The target is a bacterial DUF1330 domain-containing protein.

Target sequence: MQTSYLNPTDESAKKLFSKRISGEVIMLNLLRFKEIADYSQYSDIAPITPITGKEAYQLYIDQTLPFLEKSGGEIMLLGKSEHFFIGPMEEKWDLVMIIKQKSLDSFLSFASDPKYQVVIGHREAAIDDSRLLPIEAISSLL

Starting antibody Fv, numbered sequentially along each chain: VH: QVQLVQSGAEVKKPGASVKVSCKASGYNNNTIVVNWVRQAPGQGLEWMGEIFFALGSYYYDEKFQGRVTMTRDTSISTAYMELSRLRSDDTAVYYCAREYFKEEEVREYWGQGTTVTVSS VL: DIQMTQSPSFLSASVGDRVTITCRASQSIDDYLAWYQQKPEKAPKRLIYKASTLSSGVPSRFSGSGSGTEFTLTISSLQPEDFATYYCQQYDDLTDTFGQGTKLEIK

Structure prediction before any mutation:
Amino acid sequence: MQTSYLNPTDESAKKLFSKRISGEVIMLNLLRFKEIADYSQYSDIAPITPITGKEAYQLYIDQTLPFLEKSGGEIMLLGKSEHFFIGPMEEKWDLVMIIKQKSLDSFLSFASDPKYQVVIGHREAAIDDSRLLPIEAISSLL
Amino acid sequence: QVQLVQSGAEVKKPGASVKVSCKASGYNNNTIVVNWVRQAPGQGLEWMGEIFFALGSYYYDEKFQGRVTMTRDTSISTAYMELSRLRSDDTAVYYCAREYFKEEEVREYWGQGTTVTVSS
Amino acid sequence: DIQMTQSPSFLSASVGDRVTITCRASQSIDDYLAWYQQKPEKAPKRLIYKASTLSSGVPSRFSGSGSGTEFTLTISSLQPEDFATYYCQQYDDLTDTFGQGTKLEIK
Repeated sequence: MQTSYLNPTDESAKKLFSKRISGEVIMLNLLRFKEIADYSQYSDIAPITPITGKEAYQLYIDQTLPFLEKSGGEIMLLGKSEHFFIGPMEEKWDLVMIIKQKSLDSFLSFASDPKYQVVIGHREAAIDDSRLLPIEAISSLL
Repeated sequence: QVQLVQSGAEVKKPGASVKVSCKASGYNNNTIVVNWVRQAPGQGLEWMGEIFFALGSYYYDEKFQGRVTMTRDTSISTAYMELSRLRSDDTAVYYCAREYFKEEEVREYWGQGTTVTVSS
Repeated sequence: DIQMTQSPSFLSASVGDRVTITCRASQSIDDYLAWYQQKPEKAPKRLIYKASTLSSGVPSRFSGSGSGTEFTLTISSLQPEDFATYYCQQYDDLTDTFGQGTKLEIK
């Protein structure tokens, strides 16, 4: 039984943005695509013919990559995936992305850019479920 | 160089509301969050809540849930805190604190404080 | 809410002394701990965040240490301008909480 997670909450925003983070921010993305992209809320940018969620997400990547690079962001890993080796068998993630941002400010500037807001519809049309996990690098567990 | 200027002192009766403003000049486009903190006479600091400037989302301490509203107007770089159904124990100095980026660093500046006196 | 307990509540010291103030959290807050200085009738000023990171413009005689539940603020050589009230603040939880304060006075 599962609720889709497509956007942050007030609580998750507090947990990230109140942490007084300076320096680089690393984001782990887990993404599951819709079989057919749903542009019902974004008809203005909908392709002429139906496309898959994976294809819609590729449109999102292609159109946002220049903004990511301009903000100083970097794709550290882009990986295809399926089921967990250890985990629930019914839980499947189609894409793993690890993104490094120069700073939390760079992430916020990217996320709030009006040109990015125009293309976010492709992402929303593409995704069935997602996880976005902020990560801090450490040198040892203890 | 950022300066935070808060609205002036207020005297209120029990049951009234107060709205305190907090305006930044200079370096305002990189604001992360505005916190509101109060300090009763002779007492320590008490966090009330915060509002995230870009997102507009907020989080309040449960002590103030239902009585406090925090808003912002990004066009004039101003945050607001409104506290309703005032009681005598709400008498305090109310501070705003802004966290924002400068040169990829998180910086924090405080307003001068706004004295709110609640008396019958 | 996470409770923050400072000790001592009051401290008397001389210029040049090394001063240590302790803050304990009721549960682990990792290193999400800040230290503030407040002078009479002035707004607080953040000295340290992330337990040990010095805020811009804060003299190097201030230092912080600790993680988990126990944290210290150290002033290595007390100066006349350091007489103030000091607060710790946790910002790990959904609510932020301050310690009750430590008033540092000149002996």

All structures and binding changes here are computed predictions, not measurements.

## Heavy Leu55

With phenylalanine in place of heavy Leu55, would the complex be more or less stable?

About equally stable, the prediction says, so the starting design remains the reference, the best design so far. In CDR-H2, the leucine rests against target Phe17. Phenylalanine keeps that contact and also reaches target Leu108. Either side chain seems to suit this nonpolar patch, and the extra reach brings no clear benefit.

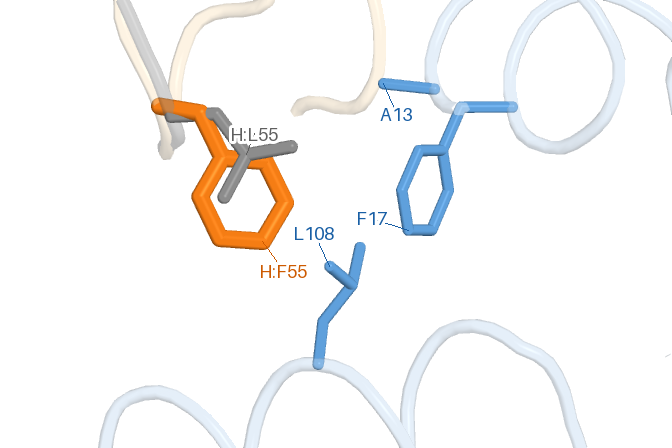
Phenylalanine (orange) in place of heavy Leu55 (gray), with target Ala13, Phe17 and Leu108 in blue. In every panel, a dashed line is a polar contact in that particular model; the text follows the consensus of the predictions, so the two can differ.

## Light Asp93

What is the consequence for binding of threonine in place of light Asp93?

Predicted binding is essentially unaltered, and the edit is dropped. This CDR-L3 aspartate only grazes target Lys14 and Lys15, and threonine is just as marginal beside target Lys14 and Lys19. Elsewhere, heavy Glu108 gains a salt bridge to target Arg20, while light Lys50 loses one to target Glu136. A charge that is near lysines without pairing with them appears dispensable.

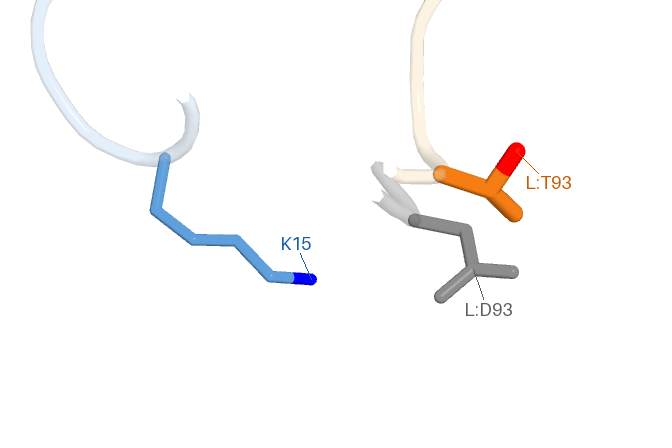
Threonine in place of light Asp93, with target Lys15.

## Heavy Phe52

Does isoleucine in place of heavy Phe52 push affinity up or down?

Predicted affinity goes up by a large margin, and this mutant becomes the reference. The CDR-H2 phenylalanine lies against target Ala13, Lys14 and Phe17, whereas isoleucine keeps only Ala13 and Phe17. Around it, heavy Val33 now meets target Phe17, heavy Leu55 reaches target Leu108, and heavy Ser57 hydrogen-bonds to target Asp10, although CDR-H3 gives up some contacts. The smaller, still hydrophobic side chain may let its neighbours settle closer to the target's helices.

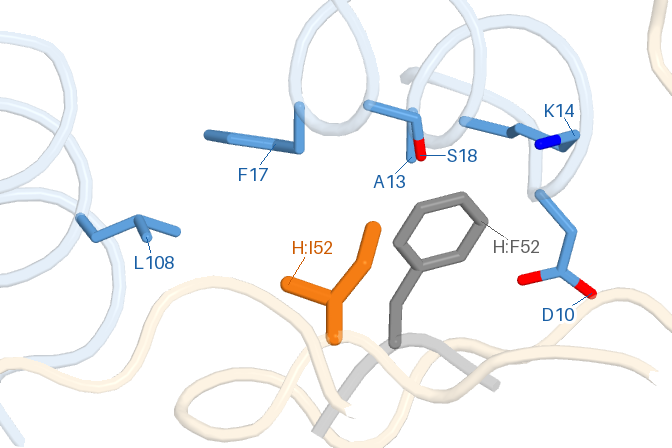
Isoleucine in place of heavy Phe52, with target Asp10, Ala13, Lys14, Phe17, Ser18 and Leu108.

## Heavy Tyr58

Is the mutant with lysine in place of heavy Tyr58 an improvement over the reference?

No, its modelled binding is on par, and the reference stands. Both residues merely brush target Asp10 from this CDR-H2 position. Lysine could in principle pair with that aspartate, but no salt bridge forms, which may be why the new charge makes little difference.

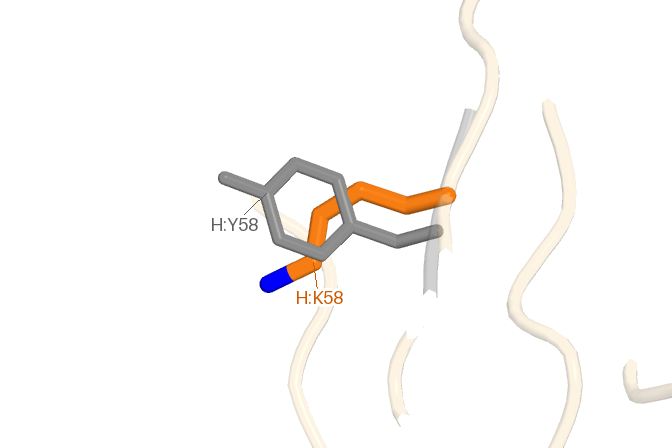
Lysine in place of heavy Tyr58, with no target residue close enough to be drawn.

## Light Tyr91

Is the interaction likely to be reinforced by aspartate in place of light Tyr91?

No, it is predicted to be undermined, so tyrosine stays. This CDR-L3 residue lies along target Lys19 and Arg20, with a backbone hydrogen bond to the lysine. Aspartate trades those contacts for a salt bridge to target Arg20 and contact with target Ser18. Among other shifts, heavy Glu50 loses its salt bridge to target Lys14. A broad ring against these long side chains seems to be worth more than another charge pair.

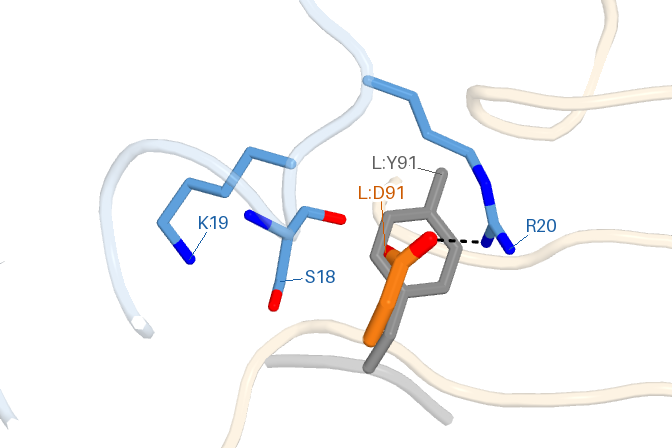
Aspartate in place of light Tyr91, with target Ser18, Lys19 and Arg20.

## Heavy Glu104

If lysine went in place of heavy Glu104, would the complex gain or lose stability?

Its computed stability is about the same, and the edit is set aside. In the current reference this CDR-H3 glutamate only skims target Ser22, as does the lysine. Nearby, heavy Val106 loses its contact with that serine. Tolerance of a full charge reversal suggests that the side chain at heavy position 104 contributes little.

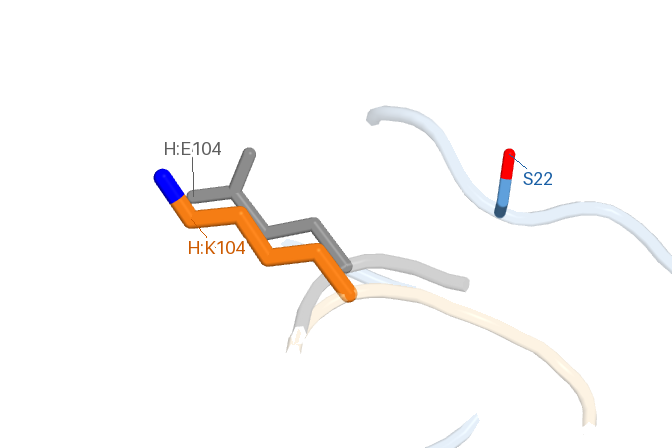
Lysine in place of heavy Glu104, with target Ser22.

## Light Leu94

What does serine in place of light Leu94 mean for binding?

Binding is expected to stay much as it is, and leucine is retained. From CDR-L3, it rests against target Glu11, Lys14 and Lys15. Serine covers less surface, but touches and hydrogen-bonds to target Glu11 and makes a backbone hydrogen bond to target Lys14. Meanwhile, heavy Glu50 loses its salt bridge to that lysine. The new polar contacts plausibly offset what is lost.

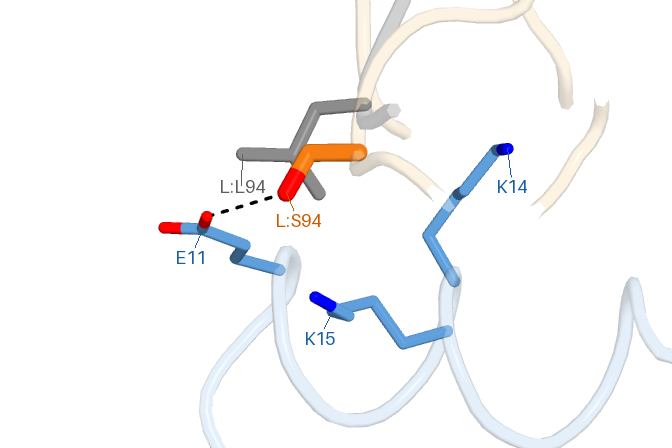
Serine in place of light Leu94, with target Glu11, Lys14 and Lys15.

## Heavy Tyr59

Which way does arginine in place of heavy Tyr59 move affinity?

Down, according to the prediction, so the reference keeps its tyrosine. The CDR-H2 ring sits against target Glu11 and Lys14. Arginine still touches the lysine and forms a salt bridge with the glutamate. That bridge may not repay the loss of the ring, particularly as it brings a positive charge close to target Lys14.

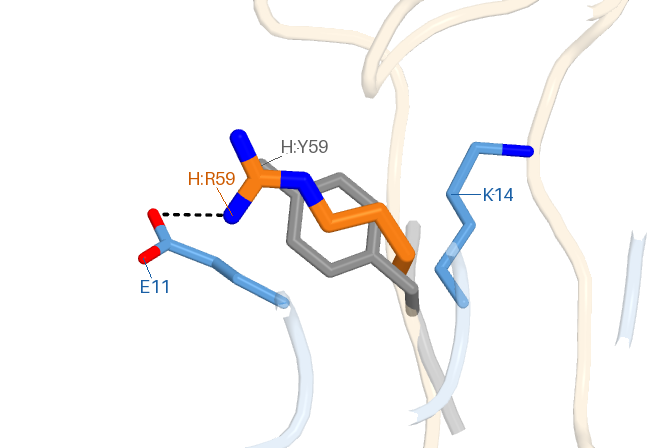
Arginine in place of heavy Tyr59, with target Glu11 and Lys14.

## Heavy Asn29

Does serine in place of heavy Asn29 improve on the reference?

No, the two are level in predicted binding, and the edit is not kept. This CDR-H1 asparagine has no consistent contact with the target, and serine only just reaches target Asp105. The position is probably too peripheral for this exchange to matter.

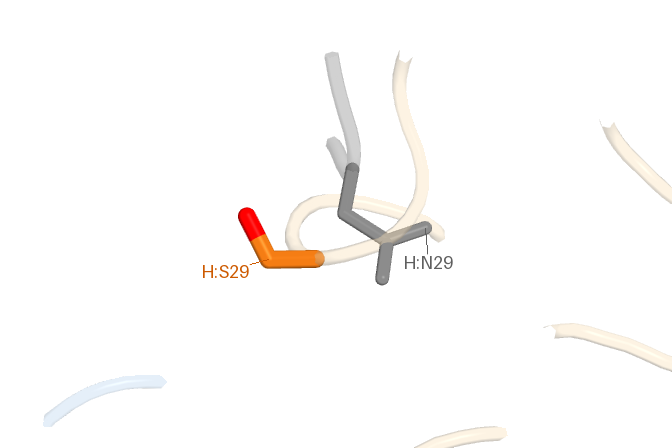
Serine in place of heavy Asn29, with no target residue near enough to be shown.

## Heavy Ile32 and Tyr58

Are glycine in place of heavy Ile32 and lysine in place of heavy Tyr58 together likely to reinforce the interaction?

Yes, it is predicted to be reinforced, and both edits enter the reference. In CDR-H1, isoleucine leans on target Phe17 and Leu108. Glycine gives up those contacts and makes a backbone hydrogen bond to target Asp105. Its neighbour, heavy Thr31, now hydrogen-bonds to the same aspartate and lies against target Leu108. Heavy Lys58, like the tyrosine, hardly reaches target Asp10.

Removing a branched side chain may let CDR-H1 approach more closely. The lysine alone makes little difference, which points toward glycine, but glycine is never tested alone and the two could act together.

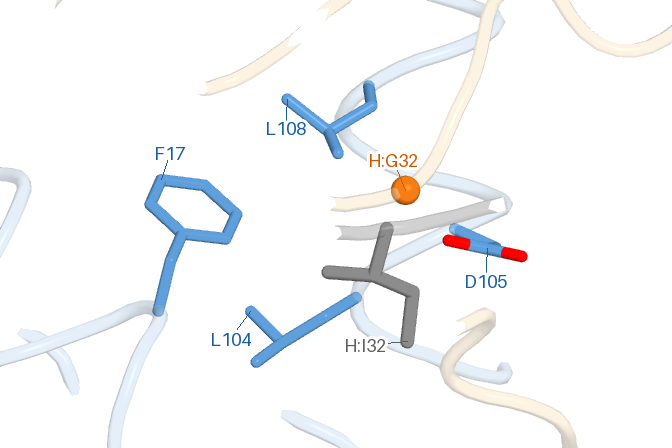
Glycine in place of heavy Ile32, with target Phe17, Leu104, Asp105 and Leu108.

## Heavy Ser57

Would tyrosine in place of heavy Ser57 make the complex more or less stable?

More stable, as modelled, and this mutant takes over as the reference. The CDR-H2 serine offers a hydrogen bond to target Asp10, whereas tyrosine spreads across target Pro8, Thr9, Asp10 and Ala13. Heavy Lys58 gains a backbone hydrogen bond to target Asp10, and heavy Leu55 shifts from target Phe17 to Ala111, while heavy Ile52 loses some contact. The ring probably helps by covering surface that serine cannot reach, where a target loop runs into a helix.

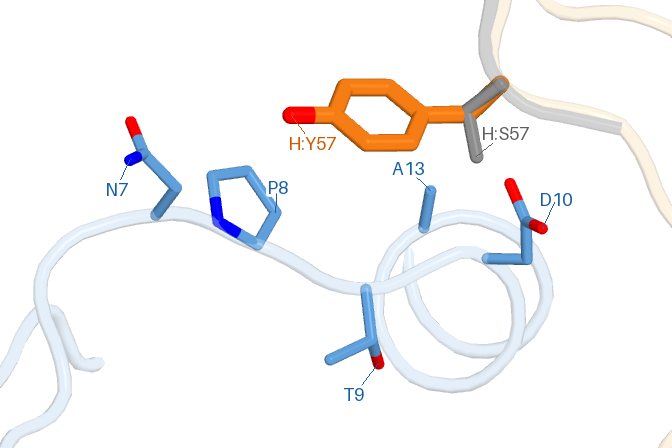
Tyrosine in place of heavy Ser57, with target Asn7, Pro8, Thr9, Asp10 and Ala13.

## Light Ala34

How does binding respond to serine in place of light Ala34?

Computed binding hardly changes, so alanine stays. This CDR-L1 residue is only in glancing contact with target Arg20, and serine adds a hydrogen bond to it. The arginine already has several polar partners, and another may barely repay the cost of taking a hydroxyl out of water.

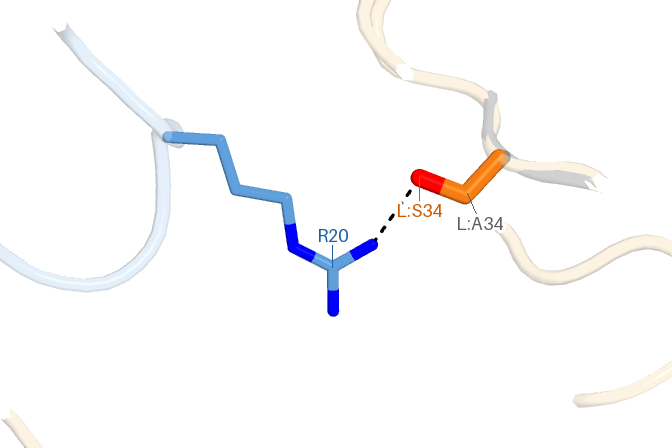
Serine in place of light Ala34, with target Arg20.

## Heavy Glu99

Would you expect aspartate in place of heavy Glu99 to raise or lower affinity?

Neither, the prediction suggests, and the reference is unchanged. The CDR-H3 glutamate both lies against target Arg20 and forms a salt bridge with it. The shorter aspartate loses the close packing but preserves the bridge, so the exact length of the acid seems unimportant.

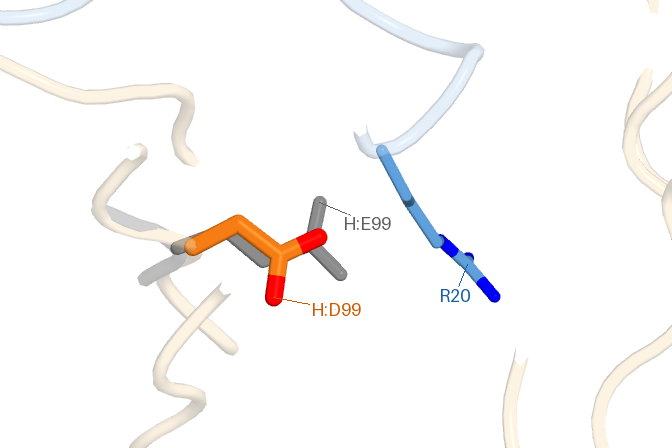
Aspartate in place of heavy Glu99, with target Arg20.

## Light Tyr32

Is tryptophan in place of light Tyr32 a step up from the reference?

No, predicted binding is comparable, and tyrosine remains. Either ring rests against target Lys19 from CDR-L1, and in the mutant heavy Ile52 also regains contact with target Leu108. Tyrosine apparently supplies as much aromatic surface as the lysine can use.

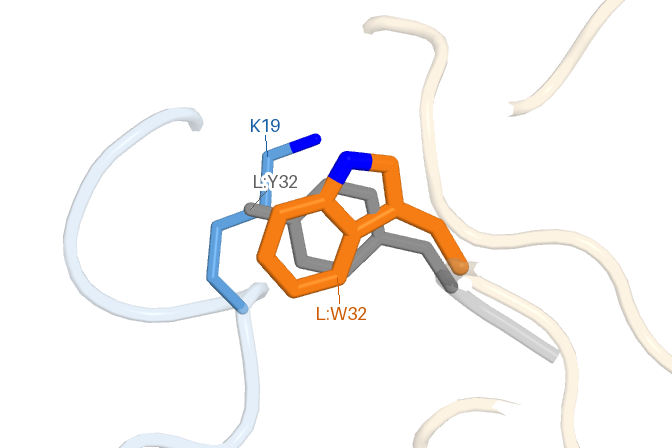
Tryptophan in place of light Tyr32, with target Lys19.

## Heavy Thr31

Is valine in place of heavy Thr31 likely to strengthen the interaction?

No, its modelled strength is left about as it is, and threonine is kept. Both residues fit against target Asp105, Leu108 and Ser109 from CDR-H1. Valine cannot make threonine's hydrogen bond to the aspartate, and heavy Lys102 loses its salt bridge to the same residue. Since the two side chains are similar in shape, fit may matter more here than the hydroxyl.

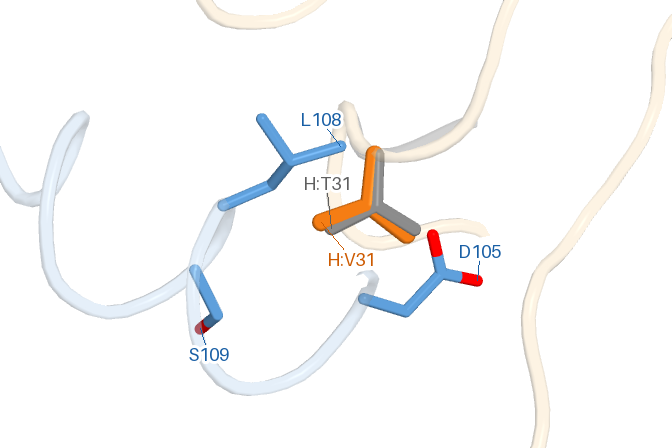
Valine in place of heavy Thr31, with target Asp105, Leu108 and Ser109.

## The overall design

Which design comes out best?

It is the one with isoleucine in place of Phe52, glycine in place of Ile32, lysine in place of Tyr58 and tyrosine in place of Ser57, all in the heavy chain. Its predicted binding is far better than that of the starting design, and its interface is modelled with confidence.

Its sequence: VH: QVQLVQSGAEVKKPGASVKVSCKASGYNNNTGVVNWVRQAPGQGLEWMGEIIFALGYKYYDEKFQGRVTMTRDTSISTAYMELSRLRSDDTAVYYCAREYFKEEEVREYWGQGTTVTVSS VL: DIQMTQSPSFLSASVGDRVTITCRASQSIDDYLAWYQQKPEKAPKRLIYKASTLSSGVPSRFSGSGSGTEFTLTISSLQPEDFATYYCQQYDDLTDTFGQGTKLEIK

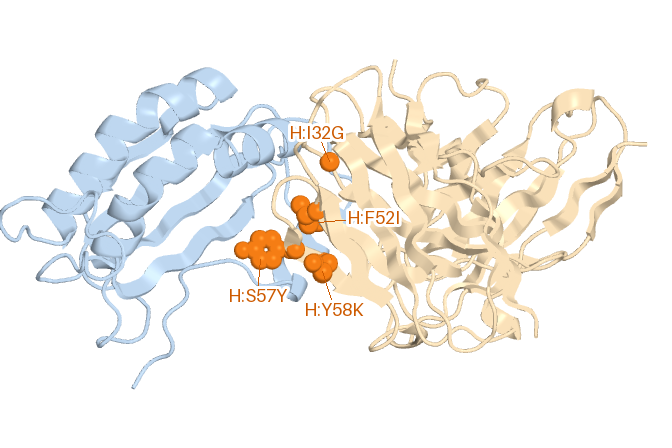
The whole final complex, with the target pale blue, the binder pale orange and the side chains that differ from the start as orange spheres.

## What the target wants

What do the predictions favor in a binder?

At the nonpolar patch around target Phe17 and Leu108, they favor hydrophobic side chains that leave room for their neighbours: isoleucine over phenylalanine at heavy 52, with either leucine or phenylalanine at heavy 55. Near target Asp105, they favor glycine at heavy 32, tested only alongside heavy Lys58, and accept threonine or valine at heavy 31. Aromatic rings do well against the more polar surfaces, with tyrosines at heavy 57 and 59 along target Pro8 to Lys14, tyrosine at light 91 against target Lys19 and Arg20, and tyrosine or tryptophan at light 32.

In the best design, acids meet the target's basic residues. Heavy Glu99, where aspartate also serves, and heavy Glu108 pair with target Arg20, light Asp92 with target Lys19, and light Asp96 with target Lys14, though no mutant tests removing these charges. The predictions argue against trading heavy Tyr59 or light Tyr91 for a salt bridge, and they show little to gain from editing side chains that scarcely reach the target.